# Mutating a nanobody against a DUF5753 domain-containing protein

The surface this nanobody covered was mostly a set of short strands and their connecting loops, with exposed hydrophobic side chains, several glycines and charged residues around the rim. It belongs to a DUF5753 domain-containing protein from Streptosporangiaceae, and the sequence here may be one domain of that protein. All structures and binding changes below are computational predictions, and none was observed in an experiment.

Target: MSICAHRLACEEETRHQRLAMLRHALQQQGHPSTLVRHRHGRWSLKSGGQTVYCGGADGVYAYITQHGLILVPADDDNLAHAVQRLIDGHLR

Starting nanobody: QVQLVESGGGSVQAGGSLRLSCAASGSIDPNYVLGWFRQAPGKEREGVAALFRSVGATYYANSVKGRFTVSLDNAKNTVYLQMNSLKPEDTALYYCAAIFFRGFGDGDDGDYIYWGQGTQVTVSA

Co-folded model of the target and the binder:
Amino acid sequence: MSICAHRLACEEETRHQRLAMLRHALQQQGHPSTLVRHRHGRWSLKSGGQTVYCGGADGVYAYITQHGLILVPADDDNLAHAVQRLIDGHLR
Amino acid sequence: QVQLVESGGGSVQAGGSLRLSCAASGSIDPNYVLGWFRQAPGKEREGVAALFRSVGATYYANSVKGRFTVSLDNAKNTVYLQMNSLKPEDTALYYCAAIFFRGFGDGDDGDYIYWGQGTQVTVSA
Repeated sequence: MSICAHRLACEEETRHQRLAMLRHALQQQGHPSTLVRHRHGRWSLKSGGQTVYCGGADGVYAYITQHGLILVPADDDNLAHAVQRLIDGHLR
Repeated sequence: QVQLVESGGGSVQAGGSLRLSCAASGSIDPNYVLGWFRQAPGKEREGVAALFRSVGATYYANSVKGRFTVSLDNAKNTVYLQMNSLKPEDTALYYCAAIFFRGFGDGDDGDYIYWGQGTQVTVSA
């Protein structure tokens, strides 16, 4: 039995969870950030004057700037890298 | 506009190896993620491996880590999936994909994904 009734709704919740993971990791480093809800179940994460989105489907997700540039893959293996890039304030 | 053509699928016994190829037609912006997805009968499609070229990173599903390797030959514009130590649960239709992550979606559209037609991999016990 599927946990989610609709595939699109499941993917948006997964993207939300990936942003929540990043927010948590940033908070552990003492770096403030805020999750912001948008239309259609979409979210963004505001951190240090930057806005981060999560895109992807079917297990392949990425953290992305508001300009459409990939920061890193949005998974456990790359979470520390994402945090470091946001703390360093890298611009694309 | 990108067309992707997979090849290299086939039948193999458990413990065997296969190498899938995905030839891309046309120019692919480095910000596109190149990857492999698979779908077994009666199951949802899942990401297997992906190259995040613009940042030099890779993704692997936990079920394939240590066994599968994704790579790119820039000169041939071809993505490979090296599959070692194959198991019956790896049996699936494998798709190559080029993914443009939009990140910000304000409507019905999500990421843009260009799919290949798929190549079958069958692993017998």

Numbering is sequential along each chain and follows no antibody scheme.

At the start, the binder's framework met target D58 and V60, with R45 forming a salt bridge to D58. CDR1 residue N31 hydrogen-bonded to the target's G68 backbone, CDR2 lay over target V60, A62, I70 and P73, and CDR3 reached target R42, Y53 and I64. Each design was made from, and compared with, the best one so far, called the reference. Mutations always refer to the binder.

## Design 1: V55I and Y59V

V55I and Y59V, both in CDR2, were predicted to be harmless. The longer isoleucine extended its contact from target I70 to L71, V72 and P73. The valine, lacking tyrosine's hydroxyl, lost a hydrogen bond to the target's G59 backbone and moved from V60 to P73. Gain and loss may have cancelled, and the starting nanobody remained the reference.

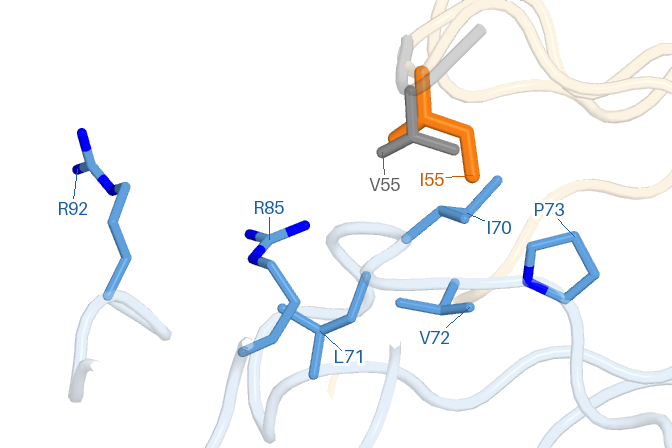
V55I near target I70, L71, V72 and P73, with the old side chain gray, the new one orange and target residues blue. The close-ups each come from a single predicted structure, whose polar contacts are dashed; only those that persist from model to model count as bonds in the text.

## Design 2: V55E and F104V

Predicted binding was about the same with V55E and F104V. The glutamate left target I70 for L71 and V72, hydrogen-bonded to H81 and formed a salt bridge with R85. In CDR3, valine still touched target Y53, as phenylalanine had. Position 55 seemed to accept either a hydrophobic or an acidic side chain, probably because partners for both lay nearby. Neither mutation was kept.

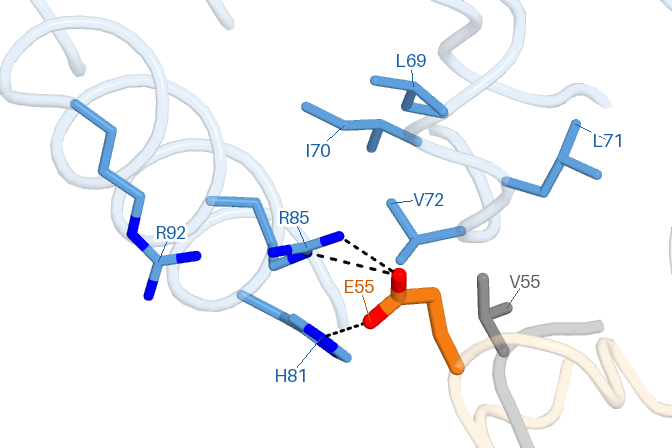
V55E with target I70, L71, V72, H81 and R85.

## Design 3: F52Y and Y59K

F52Y with Y59K also left predicted binding essentially unchanged. The added hydroxyl at CDR2 position 52 reached the target's Y61 backbone, while the ring kept P73 but lost V60, A62 and I70. The lysine traded target G59 and V60 for salt bridges with D75 and D77. These new polar contacts brought no net benefit, so the reference stood.

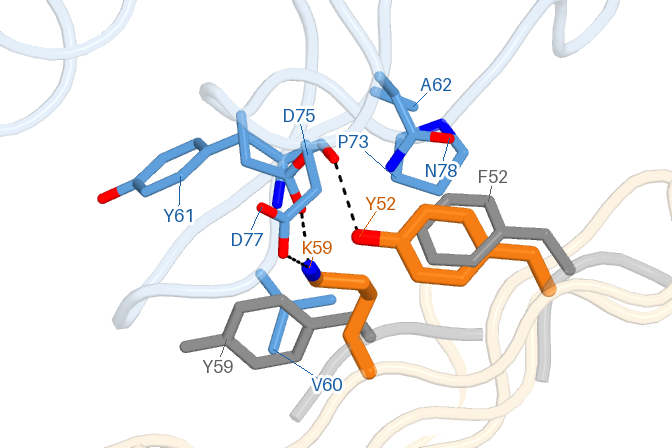
F52Y and Y59K with target V60, Y61, P73, D75 and D77.

## Design 4: G107E and D109G

The CDR3 mutations G107E and D109G were predicted to be helpful. Their own contacts did not explain why: E107 found no stable partner, and position 109 went from a backbone hydrogen bond with target R42 to only grazing it. Between them, however, binder D108 gained a hydrogen bond to target H40. Moving the glycine may have let the loop settle differently. This design became the reference.

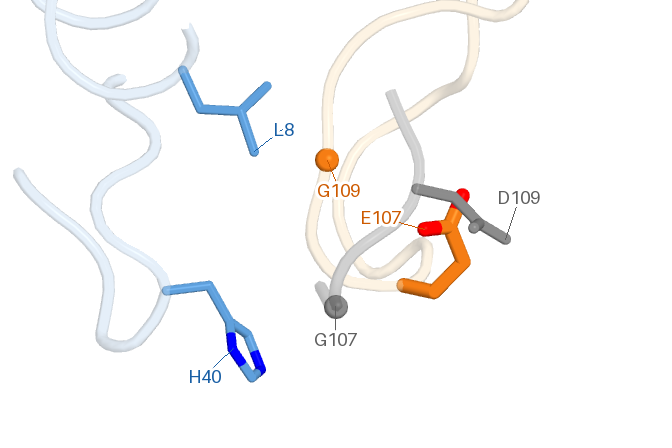
G107E and D109G with target L8 and H40.

## Design 5: G103S and D111E

Together, G103S and D111E made no appreciable difference to predicted binding. Serine hydrogen-bonded to the target's Q66 backbone, which glycine had only brushed. The longer acid at 111 formed a salt bridge with target R15 but gave up G55 and G56, and binder D108 lost target H40. The exchange looked roughly even and was not carried forward.

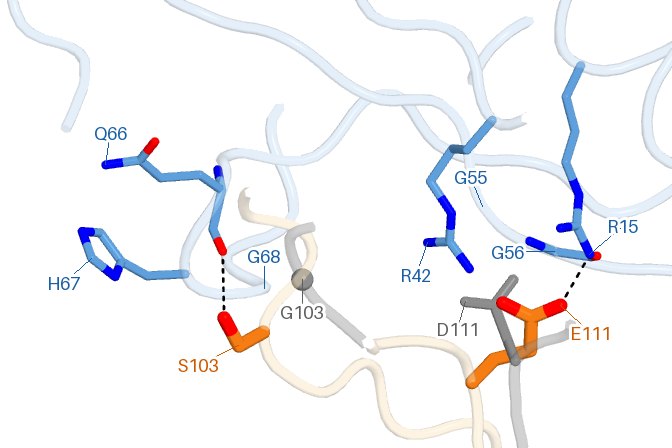
G103S and D111E with target R15, G55, G56 and Q66.

## Design 6: N31F and G103L

Predicted binding was weaker with N31F and G103L. In the reference, the CDR1 asparagine hydrogen-bonded to the backbone of target G68 and I70. Phenylalanine has no polar group to do this and only skimmed L69 and I70. Leucine gained contact with target Y53, Q66 and G68, but binder F104 lost its backbone bond to Q66. Either mutation could have been responsible, and both were dropped.

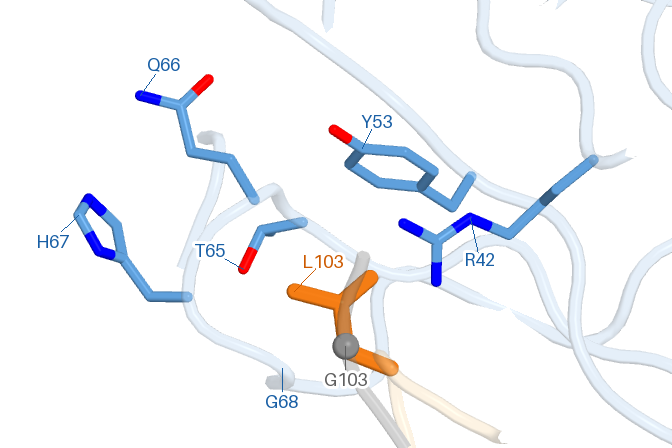
G103L with target Y53, Q66, H67 and G68.

## Design 7: N31L, A57E and G110E

The combination of N31L, A57E and G110E was predicted to be very harmful. Leucine kept none of the asparagine's contacts. E57 left target P73 for a salt bridge with R85, and E110 paired with target R15 but also sat near the like-charged E12. The binder shifted, and its framework let go of target D58. The new salt bridges apparently could not make up for those losses.

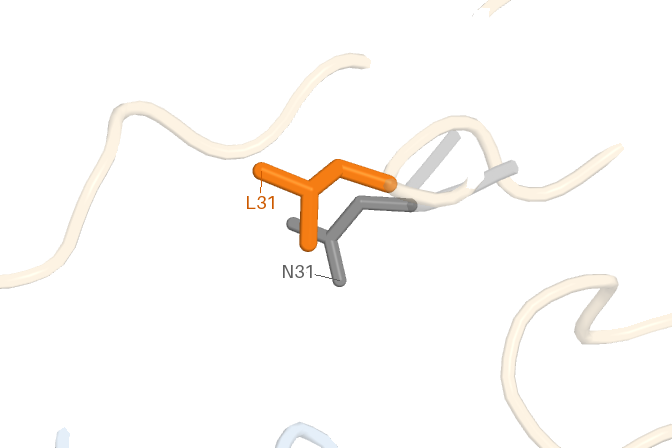
N31L, with the reference overlaid on the new pose and no target residue near enough to draw.

## Design 8: F52E and G110E

With F52E and G110E, predicted binding was much weaker. Phenylalanine had covered target V60, Y61, A62, I70 and P73, whereas glutamate only grazed L69, and the binder adopted a different pose. A charge is costly to bury on such a hydrophobic patch, which is one likely cause. E110, again between target R15 and E12, may also have contributed.

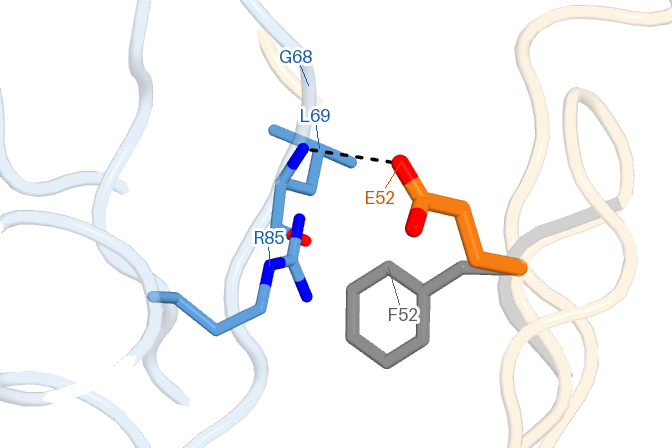
F52E near target G68, L69 and R85, with the reference overlaid on the new pose.

## Design 9: F52M, G110S and D111N

F52M, G110S and D111N were likewise predicted to be very harmful. Methionine, although hydrophobic, retained only a faint contact with target I70, suggesting that the patch suited a flat ring better than a flexible chain. N111 preserved the aspartate's contacts with target G55 and G56. S110 made no lasting contact, but replacing glycine could have restricted the loop.

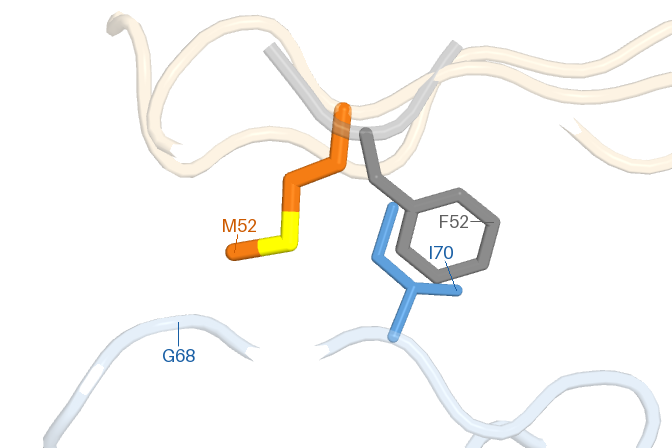
F52M near target G68 and I70, with the reference overlaid on the new pose.

## Design 10: S54E, F104S and G109L

S54E, F104S and G109L weakened predicted binding. Neither E54 nor L109 engaged the target, where their predecessors had made only glancing contact. Serine at 104 was too small to replace the ring against target H38 and Y53, and the backbone bond to Q66 disappeared. Binder N31 also lost its hydrogen bonds, so the damage may have spread beyond the mutated sites.

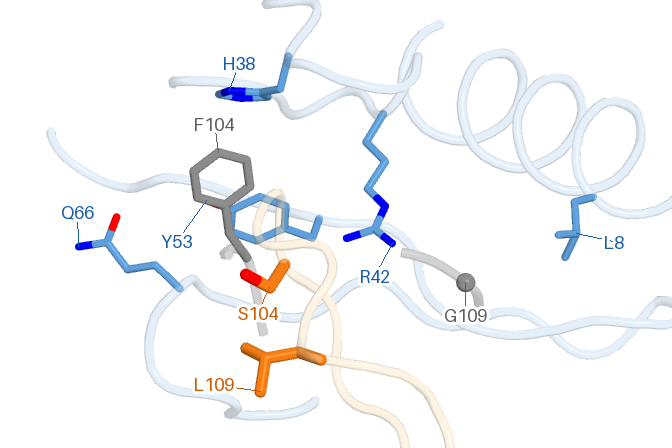
F104S and G109L with target H38, R42, Y53 and Q66.

## Design 11: N31R, A50W and R102L

Predicted binding was far weaker for N31R, A50W and R102L. The complex could not be modelled reliably, so the new contacts are unknown. In the reference, N31 had bonded to the target backbone, A50 had rested against target V60, and R102 had been peripheral. Much larger side chains may not have fitted at 31 and 50, though that is only a guess.

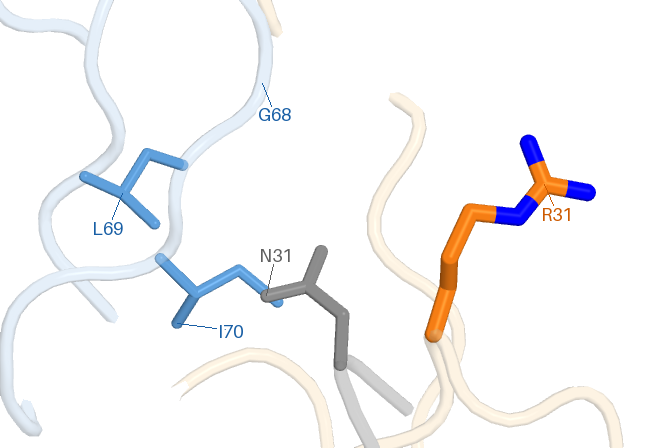
N31R with target G68, L69 and I70.

## Design 12: F104Y and D111E

F104Y plus D111E was predicted to be harmless. Tyrosine kept target Y53 and the backbone bond to Q66, exchanging H38 for R42 and I64. E111 reached target R15, this time while keeping the hydrogen bond to G56. Both conservative changes seemed to fit, but the added contacts gave no advantage, and design 4 remained the reference.

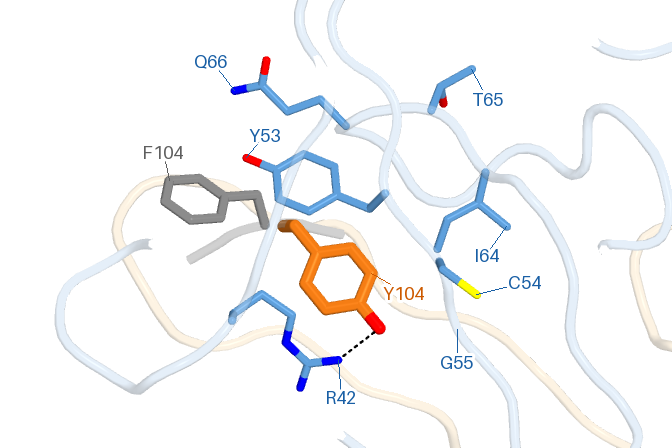
F104Y with target R42, Y53, I64 and Q66.

## Design 13: F52Y, D108Y and D111E

Predicted binding was stronger with F52Y, D108Y and D111E. Y52 hydrogen-bonded to the target's Y61 backbone while staying against A62 and P73, and E111 again bridged to R15. Position 108 left target H40 and lay across R42, Y53, G55, I64 and Q66, taking over much of binder F104's role.

F52Y and D111E had each appeared in neutral designs, making the broad new aromatic contact at 108 a plausible explanation, though it was never tested alone. All three mutations entered the reference.

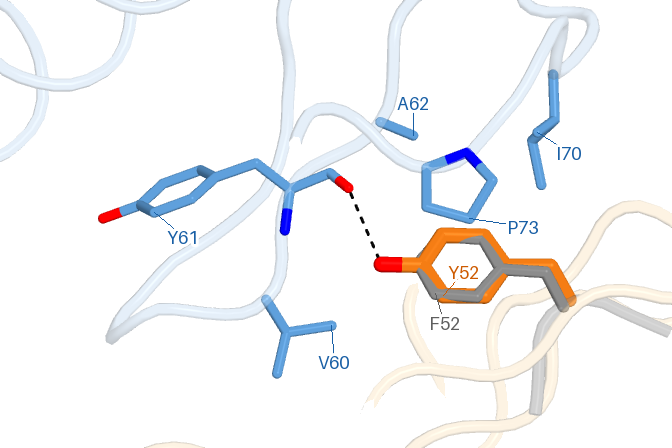
F52Y with target V60, Y61, A62, I70 and P73.

## Design 14: Y59R, F101Q and G105Q

The set Y59R, F101Q and G105Q was predicted to be severely harmful, and no trustworthy arrangement of the complex emerged. Previously, Y59 had touched target V60, F101 had covered G55, I64, G68 and I70, and the G105 backbone had bonded to H67. Since position 59 had tolerated valine and lysine, suspicion fell more on the lost hydrophobic ring at 101 or the lost flexibility at 105.

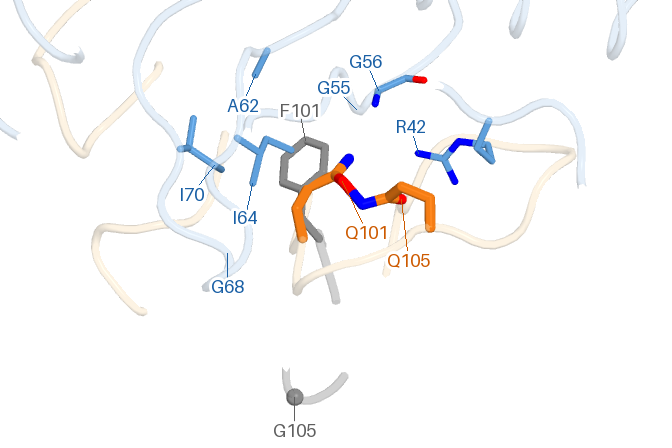
F101Q and G105Q with target G55, I64, G68 and I70.

## Design 15: Y52S and G103S

Y52S and G103S made predicted binding much weaker. S52 lost all of tyrosine's contacts with target Y61, A62 and P73, presumably because its hydroxyl sat on too short a side chain. S103 gained a hydrogen bond to the target's Q66 backbone. G103S had been tolerated in design 5, so the missing ring was the likelier cause.

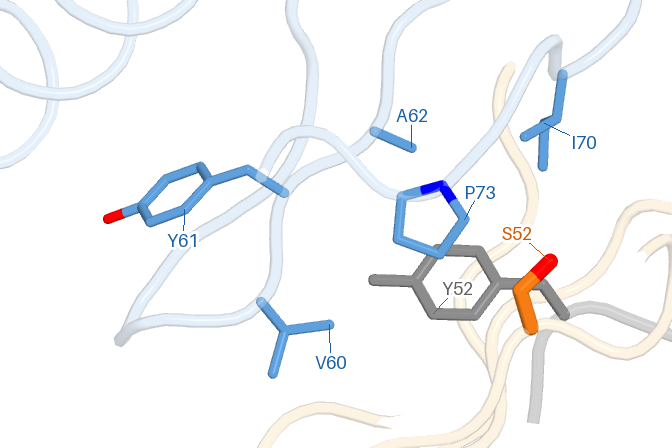
Y52S with target V60, Y61, A62, I70 and P73.

## Design 16: G103S and D106G

G103S paired with D106G was predicted to be helpful. Both positions had only brushed the target loop around H67. Now the serine bonded to the H67 backbone, and G106 used its own backbone to bond to H67, as binder G105 had before. Binder E107 also gained hydrogen bonds to target Y53 and Q66. The new glycine may have let CDR3 wrap more closely, and this design became the reference.

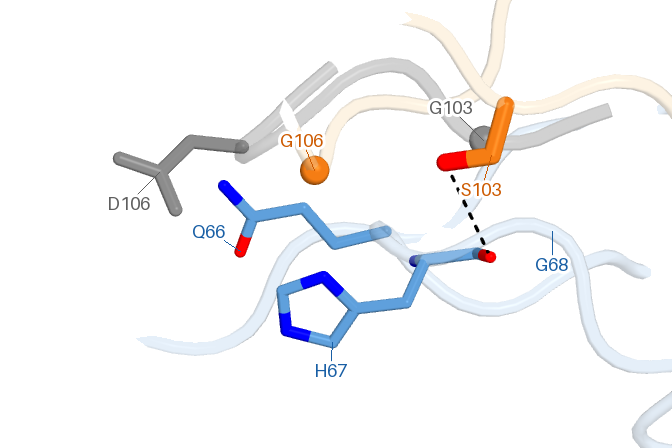
G103S and D106G with target Q66, H67 and G68.

## Design 17: Y52N and G109N

For Y52N and G109N, predicted binding was weaker. N52 touched target I70 but lost Y61, A62 and P73. N109 lost the backbone hydrogen bond that glycine had been making to target R42 in the reference. Both losses were plausible causes, and neither mutation was kept.

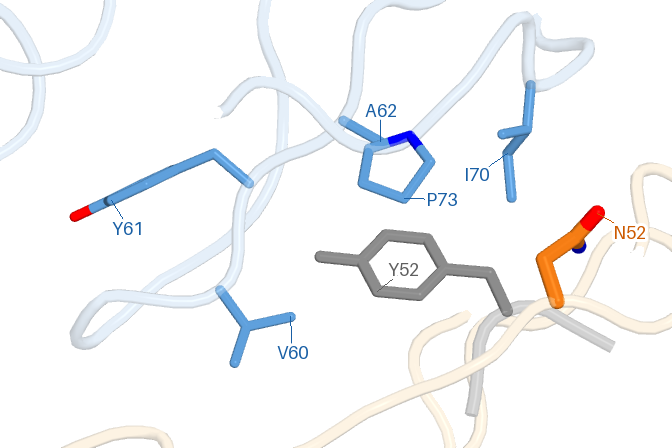
Y52N with target Y61, A62, I70 and P73.

## Design 18: Y52W, S103T and Y108A

Y52W, S103T and Y108A were predicted to be very harmful. Tryptophan covered target A62, I70, V72 and P73 but made no bond to Y61. Threonine exchanged the H67 hydrogen bond for contact with target Y53. Alanine still reached target R42 and Y53 but lost I64, Q66 and G68, and binder N31 lost its hydrogen bonds too. With so much disturbed, the result could not be assigned to one mutation.

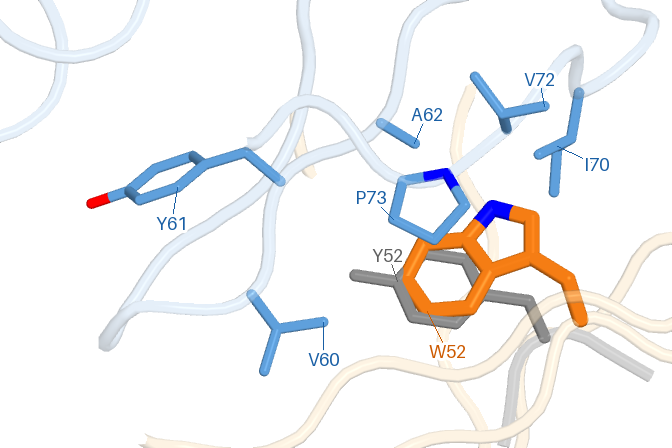
Y52W with target Y61, A62, I70, V72 and P73.

## The overall best design

Design 16 was the best, carrying F52Y, G103S, D106G, G107E, D108Y, D109G and D111E. Its predicted binding was much stronger than the starting nanobody's, and its interface was modelled with confidence.

Final nanobody: QVQLVESGGGSVQAGGSLRLSCAASGSIDPNYVLGWFRQAPGKEREGVAALYRSVGATYYANSVKGRFTVSLDNAKNTVYLQMNSLKPEDTALYYCAAIFFRSFGGEYGGEYIYWGQGTQVTVSA

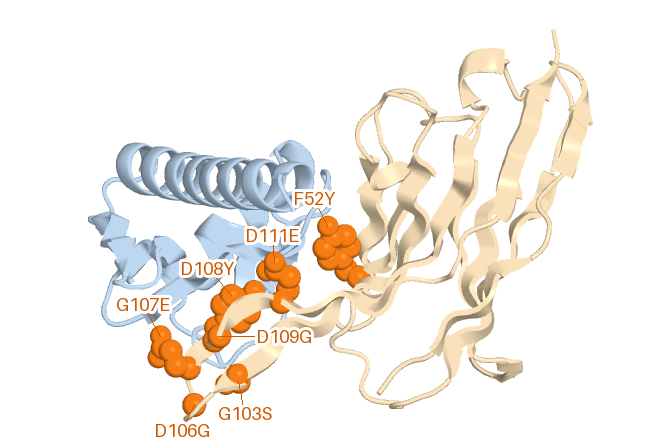
The whole final complex, with the target pale blue, the binder pale orange and side chains that differ from the start as orange spheres.

## What this target wants from a binder

The predictions favored aromatic rings over the target's strands and small polar groups against its exposed backbone. Binder position 52 did best with phenylalanine or tyrosine over target A62 and P73. F101 covered target I64 and I70, and Y108 lay across R42, Y53 and I64. N31 held the backbone of target G68 and I70, while framework residues F37, R45 and G47 held D58.

In CDR3, the favored combination was serine at 103 and glycine at 106 beside target H67, glutamate at 107 toward Y53 and Q66, glycine at 109 beside R42, and glutamate at 111 toward R15. Positions 55 and 59 were more permissive, and extra salt bridges there brought no predicted gain.

The changes to avoid were replacing N31 or G110, putting anything other than phenylalanine or tyrosine at 52, and removing the rings at 101 or 108. Every design that did so had weaker predicted binding, although each carried other mutations as well, so these are patterns across designs and not isolated effects.